# Fitting a minibinder to a MarR regulator

A glutamate on one strand of the target lay close to an arginine, making a patch where opposite charges met. The target was a DNA-binding MarR family transcriptional regulator from Kutzneria, and the binder was a 74-residue miniprotein. Every structure and binding outcome described here was computed, and none was measured.

Target sequence: MLSQQAPEPRLSYLVGRLDRALRLLIEDAVRPHGLTVPQYTTLSVLQRQTGLSNAQLARRAMTTPQSMSEVIAALTKAGLIRREADPAHGRIMRTELTPAGEAVLEKCEPLINEIEARMLTELSAGDRDRLPVLLRSCVRMLSSGSEN

Starting binder: MDTLEEEIRRAENTLRYLIRMFARALRELAEAERLNDGSPENRRRLEEAEAAVRFKGRRARFAYRVLMWLRRQQ

Folding the sequences together gives this model.
């Protein structure tokens, strides 16, 4: 692939353009609610999963461990997350969403839904159903082992 | 990304944890009910315990919906 040029754009280029477009729109959507994109992404991850280390959170939020420490500090200071003891494992502290964190995610949800609806406008219903599956497969193959 | 089976396992673990947190909130509500003598301080404690139960309940229900969605992908 390195020595030949096909007439169609490379998939890596197209994915990069899509990522950039989404990030800019999401940034605009969450900024009025006091969030950066990494902060919003971290809240969204924490809404779905618990028990993640800072390193695991950083990977899920597509940032560095150092940046994630700063994100955690900012979200904690804003009262959007907190540390709680796990009742079954008394020495384990878990990072959890607060009611305020949930509320800010709920305010962002319709804006994010609108962005995604725009992204999908020209796709058939079948393509819309398949797109998440295809994307997850591609990401999984490129990031094997990074989750743990 | 993990395999679908690994994602299901993580969602199951998340749900189990959130059910434990919800159960703790229910116990704290029961205690707040027992202690409520009508004073402003104890009424506030009761209101906070009720809000916590509602919040933890929403968190557990969302985790359940995530798990069910993942299981439908099998």
């Amino acid at each position: 692939m390195l020595s030949q040029q096909a007439p169609e754009p490379r998939l890596s280029y197209l994915v990069g353009r899509l990522d950039r477009a989404l990030r800019l729109l999401i940034e605009d959507a969450v900024r009025p609610h006091g969030l950066t994109v990494p902060q919003y992404t971290t809240l969204s991850v924490l809404q779905r999963q618990t028990g993640l280390s800072n390193a695991q959170l950083a990977r899920r939020a597509m940032t560095t461990p150092q940046s994630m420490s700063e994100v955690i500090a900012a979200l904690t200071k804003a009262g959007l997350i907190r540390r709680e003891a796990d009742p079954a494992h008394g020495r384990i502290m878990r990072t959890e969403l607060t009611p305020a964190g949930e509320a800010v995610l709920e305010k962002c949800e319709p804006l994010i839904n609108e962005i995604e609806a725009r992204m999908l406008t020209e796709l058939s219903a079948g393509d819309r159903d398949r797109l998440p599956v295809l994307l997850r497969s591609c990401v999984r193959m490129l990031s094997s082992g990074s989750e743990n | 990304m993990d395999t679908l089976e690994e994602e299901i396992r993580r969602a199951e673990n998340t749900l189990r944890y959130l059910i434990r947190m919800f159960a703790r909130a229910l116990r704290e509500l029961a205690e707040a009910e027992r202690l409520n003598d009508g004073s402003p301080e104890n009424r506030r404690r009761l209101e906070e315990a009720e809000a916590a139960v509602r919040f933890k309940g929403r968190r557990a229900r969302f985790a359940y919906r995530v798990l069910m969605w993942l299981r439908r992908q099998q």

That glutamate was the target's Glu96, and its neighbour was Arg94. The binder's first helix lay across this patch, while its second reached the target's Gln47, Arg48 and Glu102. Each design mutated the current lead, initially the starting binder, and was compared with it.

## Helix 1 and the N-terminal loop

When p.Tyr17Arg was introduced into helix 1, predicted binding stayed about the same, and the lead was unchanged. The tyrosine had rested against the target's Thr50, Asp86, Arg94 and Glu96, hydrogen bonding to the last. Arginine instead touched the target's Gly51 and brought a like charge near Arg94. Two nearby salt bridges disappeared, but new packing by the binder's Leu18, Arg20 and Met21 may have compensated.

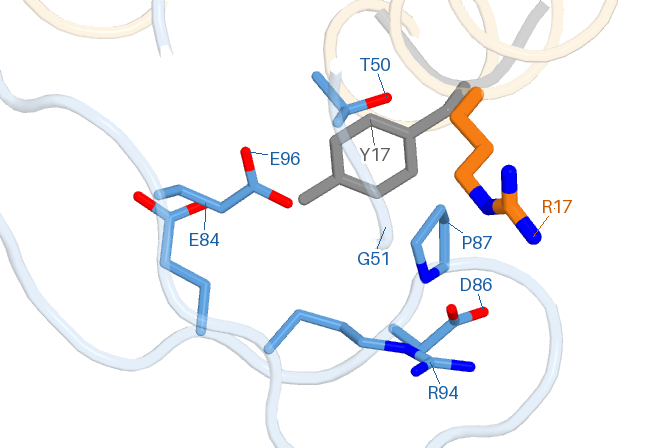
The p.Tyr17Arg site with target Thr50, Arg94 and Glu96, showing the old side chain in gray, the new in orange and target residues in blue. Throughout, dashed lines are the polar contacts of just the one model drawn; a bond that most other predictions lack is treated as absent in the text.

Given p.Asp2Pro/p.Asn13Ser, the binder was expected to bind better, and this became the current lead. Asp2, in the N-terminal loop, had sat near the target's Glu147, whereas the uncharged proline only grazed the target's Arg60. Position 13 in helix 1 had no lasting contact either way. Relief of charge repulsion was a plausible cause, although neither mutation was tested alone.

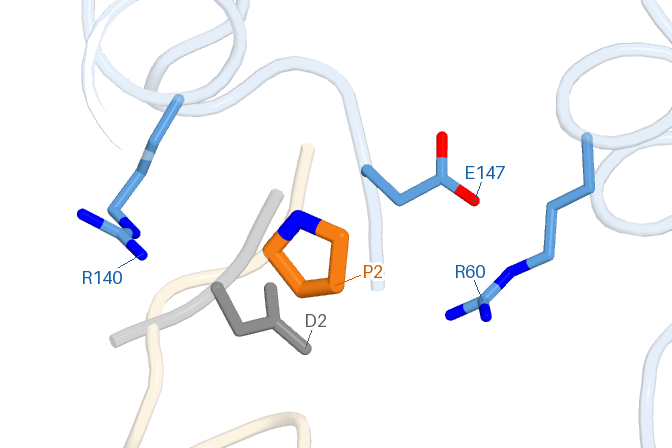
The p.Asp2Pro site with target Arg60, Arg140 and Glu147.

## Across both helices

In a word, the prediction for p.Arg24Lys/p.Arg58Asn was "worse". Arg24 in helix 1 had formed a salt bridge with the target's Glu84, and Arg58 in helix 2 another with Glu102. Lysine merely brushed the target's Pro87, and asparagine found no steady partner. Either lost bridge could have mattered.

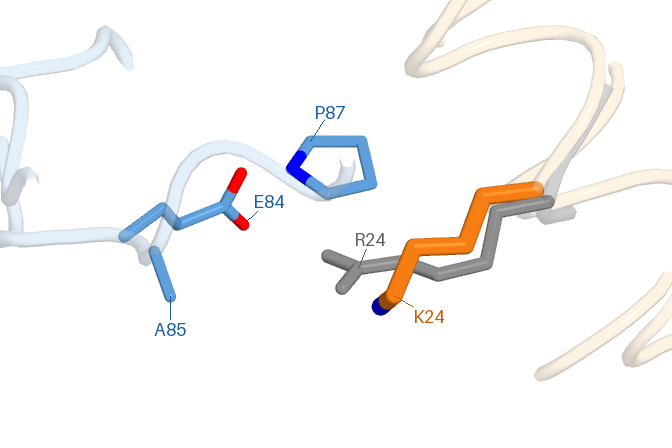
The p.Arg24Lys site with target Glu84, Ala85 and Pro87.

With p.Leu70Asn, modelled binding hardly changed, and the lead stayed. Neither side chain, near the end of helix 2, made steady contact with the target, which probably explained the tolerance.

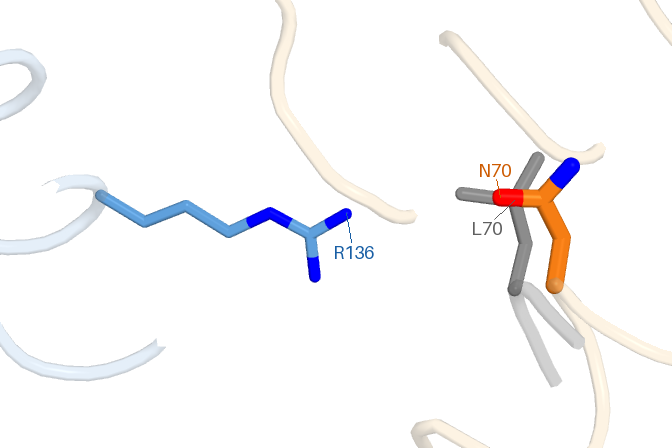
The p.Leu70Asn site with target Arg136.

A binder carrying p.Phe55Tyr was predicted to bind less well. Phe55 in helix 2 had lain against the target's Thr98, Pro99 and Glu102. Tyrosine kept those contacts and added hydrogen bonds to the backbone of the target's Leu97 and Thr98, so the contacts did not explain the decline. Perhaps those bonds failed to repay the cost of taking a hydroxyl out of water.

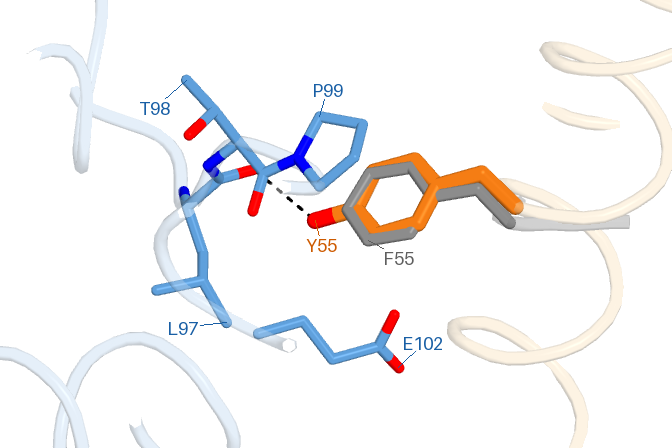
The p.Phe55Tyr site with target Leu97, Thr98, Pro99 and Glu102.

My verdict on the prediction for p.Thr3Gln/p.Tyr17Lys was "far worse". The binder could no longer be placed reliably on the target. Thr3 in the N-terminal loop had made no lasting contact, so suspicion fell on the loss of the well-connected Tyr17, though the pairing left that unproven.

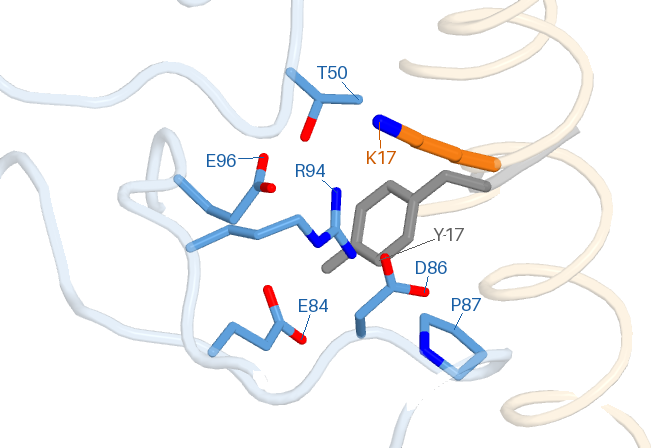
The p.Tyr17Lys site with target Thr50, Asp86, Arg94 and Glu96.

Once p.Arg58Ile was introduced, predicted binding weakened sharply. No trustworthy arrangement of the complex emerged. A short, branched hydrocarbon cannot replace arginine's salt bridge to the target's Glu102, suggesting that this helix 2 position needed a long, polar side chain.

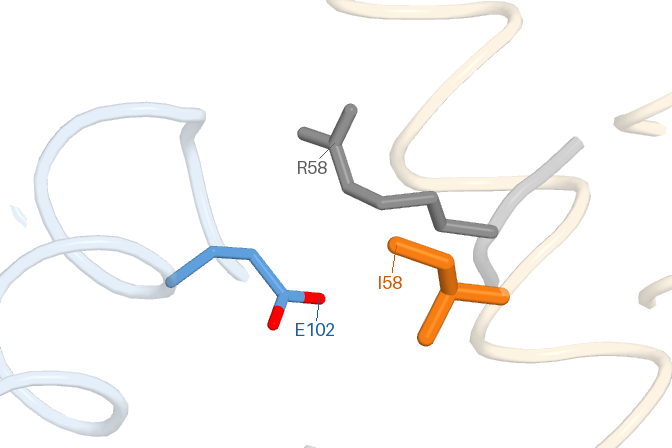
The p.Arg58Ile site with target Glu102.

## Around the target's Arg48 and Asp86

Given p.Val66Tyr, the binder was expected to bind better, and the design became the current lead. Valine, late in helix 2, had scarcely reached the target's Arg48, while tyrosine packed against it. An aromatic ring offers arginine a broad surface to lie on, which likely accounted for the gain.

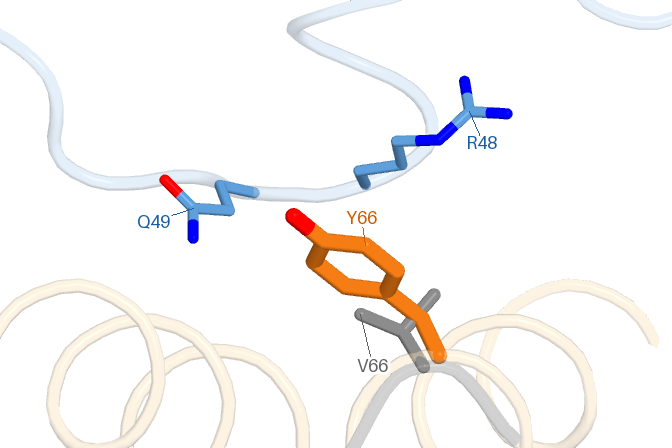
The p.Val66Tyr site with target Arg48 and Gln49.

The one-word forecast for p.Arg20Leu was "neutral", and it was not kept. Arg20 in helix 1 had bridged to the target's Asp86 and touched Ala88, but had also sat near the positive Arg94. Leucine settled against the target's Pro87 instead. Losing an attraction and a repulsion while gaining nonpolar contact may have been an even trade.

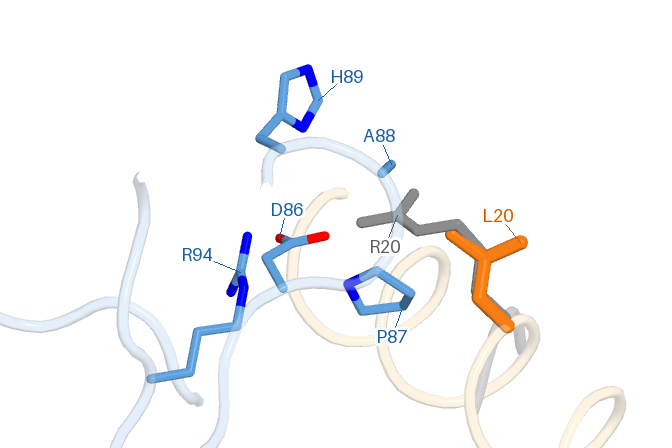
The p.Arg20Leu site with target Asp86, Pro87, Ala88 and Arg94.

With p.Thr14Glu/p.Tyr66Asp, modelled binding fell steeply. Thr14 in helix 1 had touched the target's Gln49 and hydrogen bonded to the Thr50 backbone. Glutamate kept both interactions and added others, including a salt bridge to the target's Arg94. Asp66 replaced ring packing with a salt bridge to the target's Arg48.

These new contacts did not explain the drop. Possible causes included the lost ring, the cost of dehydrating two carboxylates, and the binder's Glu7 switching from the target's Arg60 to Arg136.

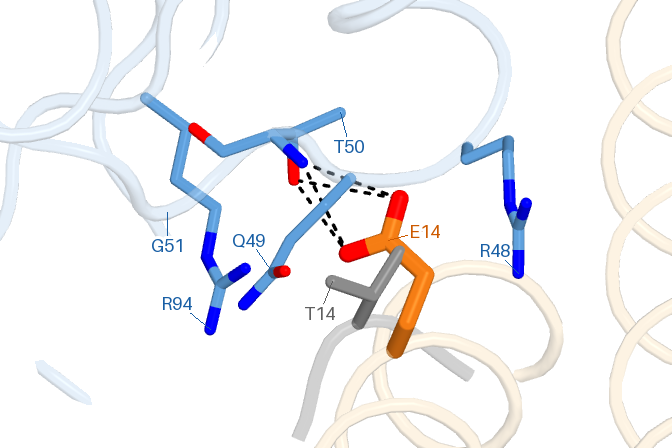
The p.Thr14Glu site with target Arg48, Gln49, Thr50 and Arg94.

## Around the target's Gln47 and Glu102

A binder carrying p.Tyr17Phe/p.Arg59Val was predicted to bind far worse. Its position on the target became uncertain. Phenylalanine lacked the hydroxyl for bonding to the target's Glu96. In helix 2, valine could not reproduce Arg59's hydrogen bonds to the backbone of the target's Leu46 and Gln47. The two effects could not be separated.

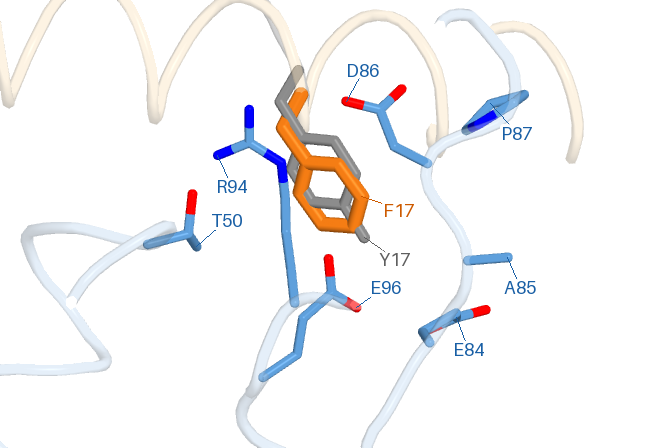
The p.Tyr17Phe variant laid onto the earlier design's pose, with target Thr50, Asp86, Arg94 and Glu96.

I would sum up the prediction for p.Arg59Gly as "much worse". Again there was no dependable model of the complex, this time after changing position 59 alone. Glycine removed the side chain that had reached the target's Leu46 and Gln47, and it may also have loosened the helix.

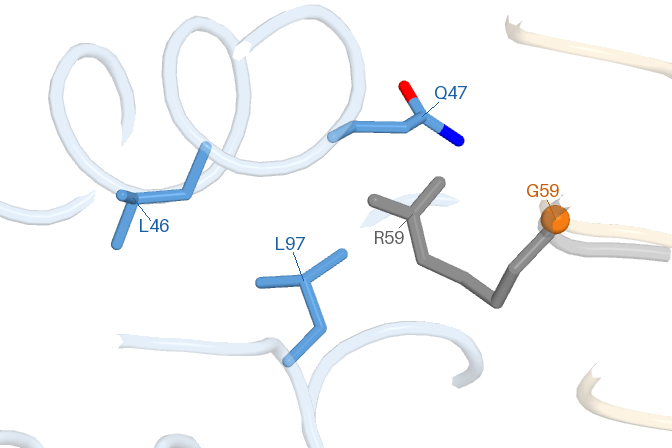
The p.Arg59Gly site with target Leu46, Gln47 and Leu97.

When p.Pro2Ala/p.Arg58Tyr was introduced, predicted binding weakened. Proline and alanine both only skimmed the target. Tyr58 packed against the target's Glu102 and hydrogen bonded to it, but a neutral hydroxyl may have been an incomplete substitute for arginine's charge. A contribution from the loop mutation remained possible.

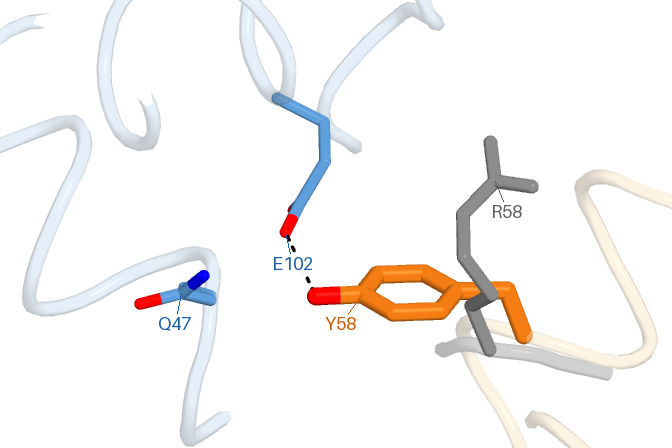
The p.Arg58Tyr site with target Gln47 and Glu102.

Given p.Arg58Lys/p.Arg59Gln, the binder was expected to bind worse. Lys58 kept the positive charge but paired with the target's Glu106 instead of Glu102. Gln59 lost the backbone hydrogen bonds and made only glancing contact with the target's Glu96, Leu97 and Glu102. Polarity alone seemed insufficient to replace this pair of arginines.

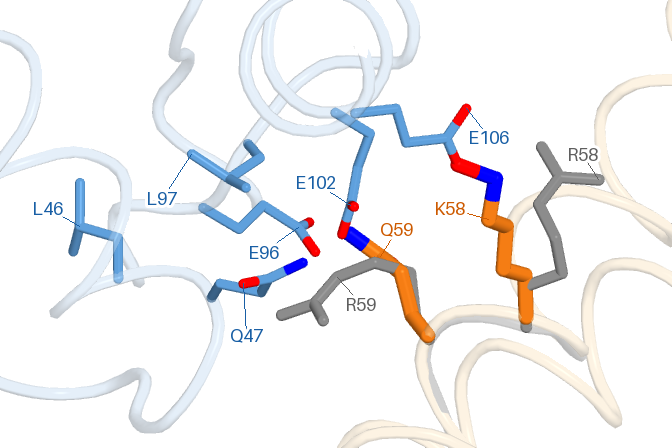
The p.Arg58Lys/p.Arg59Gln sites with target Leu46, Gln47, Glu102 and Glu106.

## Around the target's Glu96

In a word, the prediction for p.Leu18His/p.Lys56Arg was "better", making this the current lead. Leu18 in helix 1 had lacked a steady partner, while histidine lightly touched the target's Thr50 and Glu96. In helix 2, Lys56 had bridged to the target's Glu84 and Glu96. Arginine kept only the Glu96 bridge and remained near the target's positive Arg82.

Meanwhile, the binder's Arg59 left the target's Leu46 and Gln47 to form a salt bridge with Glu102. That rearrangement may have helped, but neither mutation could be credited individually.

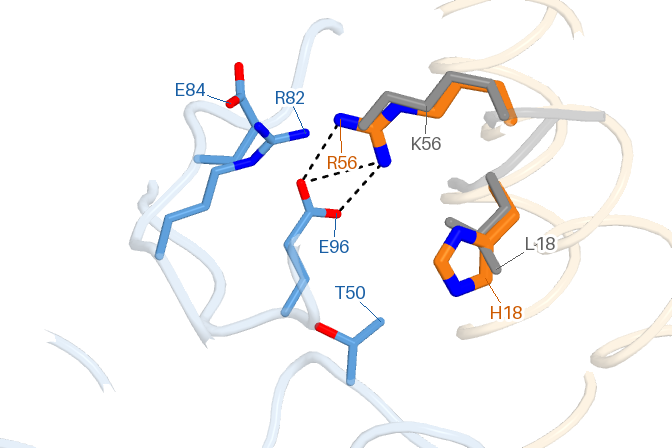
The p.Leu18His/p.Lys56Arg sites with target Thr50, Arg82, Glu84 and Glu96.

With p.Glu6Ser/p.Tyr17Lys, modelled binding became far weaker. In helix 1, serine gave up Glu6's faint contacts with the target's Glu147 and Asn148. Lys17 formed a salt bridge with the target's Glu96, but lost the ring's packing and put a positive charge near Arg94. The binder's Thr14 hydrogen bond and Arg24 salt bridge also disappeared. Lys17 had now appeared in two large declines, though never alone.

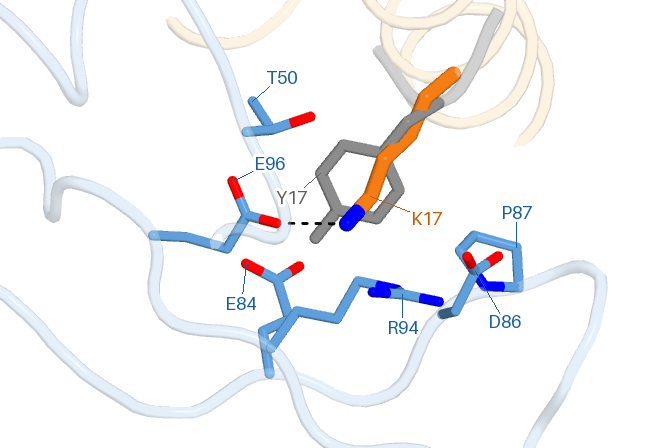
The p.Tyr17Lys site with target Thr50, Glu84, Arg94 and Glu96.

A binder carrying p.Tyr17Val was predicted to bind far worse. Valine still touched the target's Thr50 and Arg94 but no longer reached Asp86 or Glu96, and the binder's Arg56 shifted from Glu96 to Glu84. Since arginine had been tolerated here in the starting binder, the position may have favored a large side chain with a flat, polar end, which valine, lysine and phenylalanine did not fully supply.

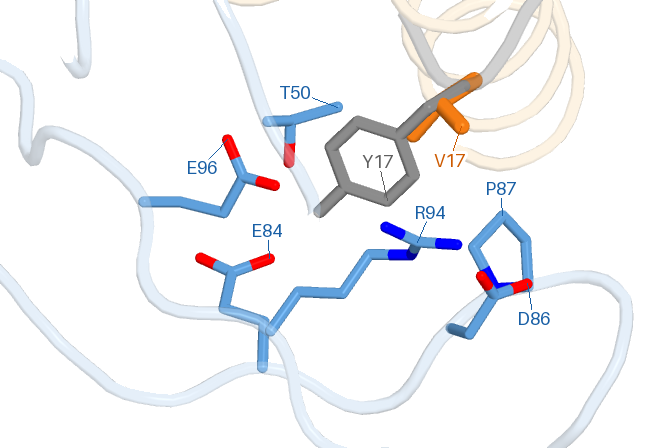
The p.Tyr17Val site with target Thr50, Asp86, Arg94 and Glu96.

## The whole interface

The best design carried p.Asp2Pro/p.Asn13Ser/p.Leu18His/p.Lys56Arg/p.Val66Tyr. It was predicted to bind far better than the starting binder, with a confidently modelled interface.

Final binder: MPTLEEEIRRAESTLRYHIRMFARALRELAEAERLNDGSPENRRRLEEAEAAVRFRGRRARFAYRYLMWLRRQQ

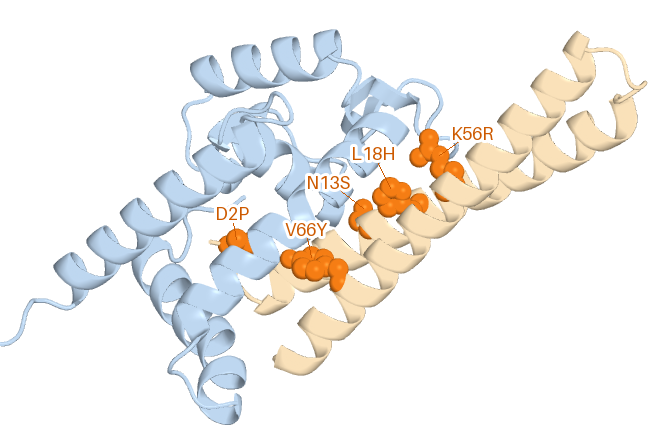
The final complex, with the target in pale blue, the binder in pale orange and side chains that differ from the start as orange spheres.

On helix 1, the predictions favored tyrosine at binder position 17, spanning the target's Thr50, Asp86, Arg94 and Glu96. On helix 2, they favored arginines at 58 and 59 facing the target's Glu102, phenylalanine at 55 against Pro99, and tyrosine at 66 against Arg48. With less certainty, because the mutations came in pairs, they supported an uncharged residue at binder position 2, arginine at 24 for the target's Glu84, and His18 with Arg56 near its Glu96. Binder positions 20 and 70 each tolerated a change in chemistry.

The predictions argued against valine or lysine at binder position 17, shortening the arginines at 58 and 59, adding a hydroxyl at 55, and placing acids at 14 and 66 together. Overall, they favored aromatic packing and long arginines reaching the target's glutamates, while an extra hydrogen bond or salt bridge was no guarantee of better modelled binding.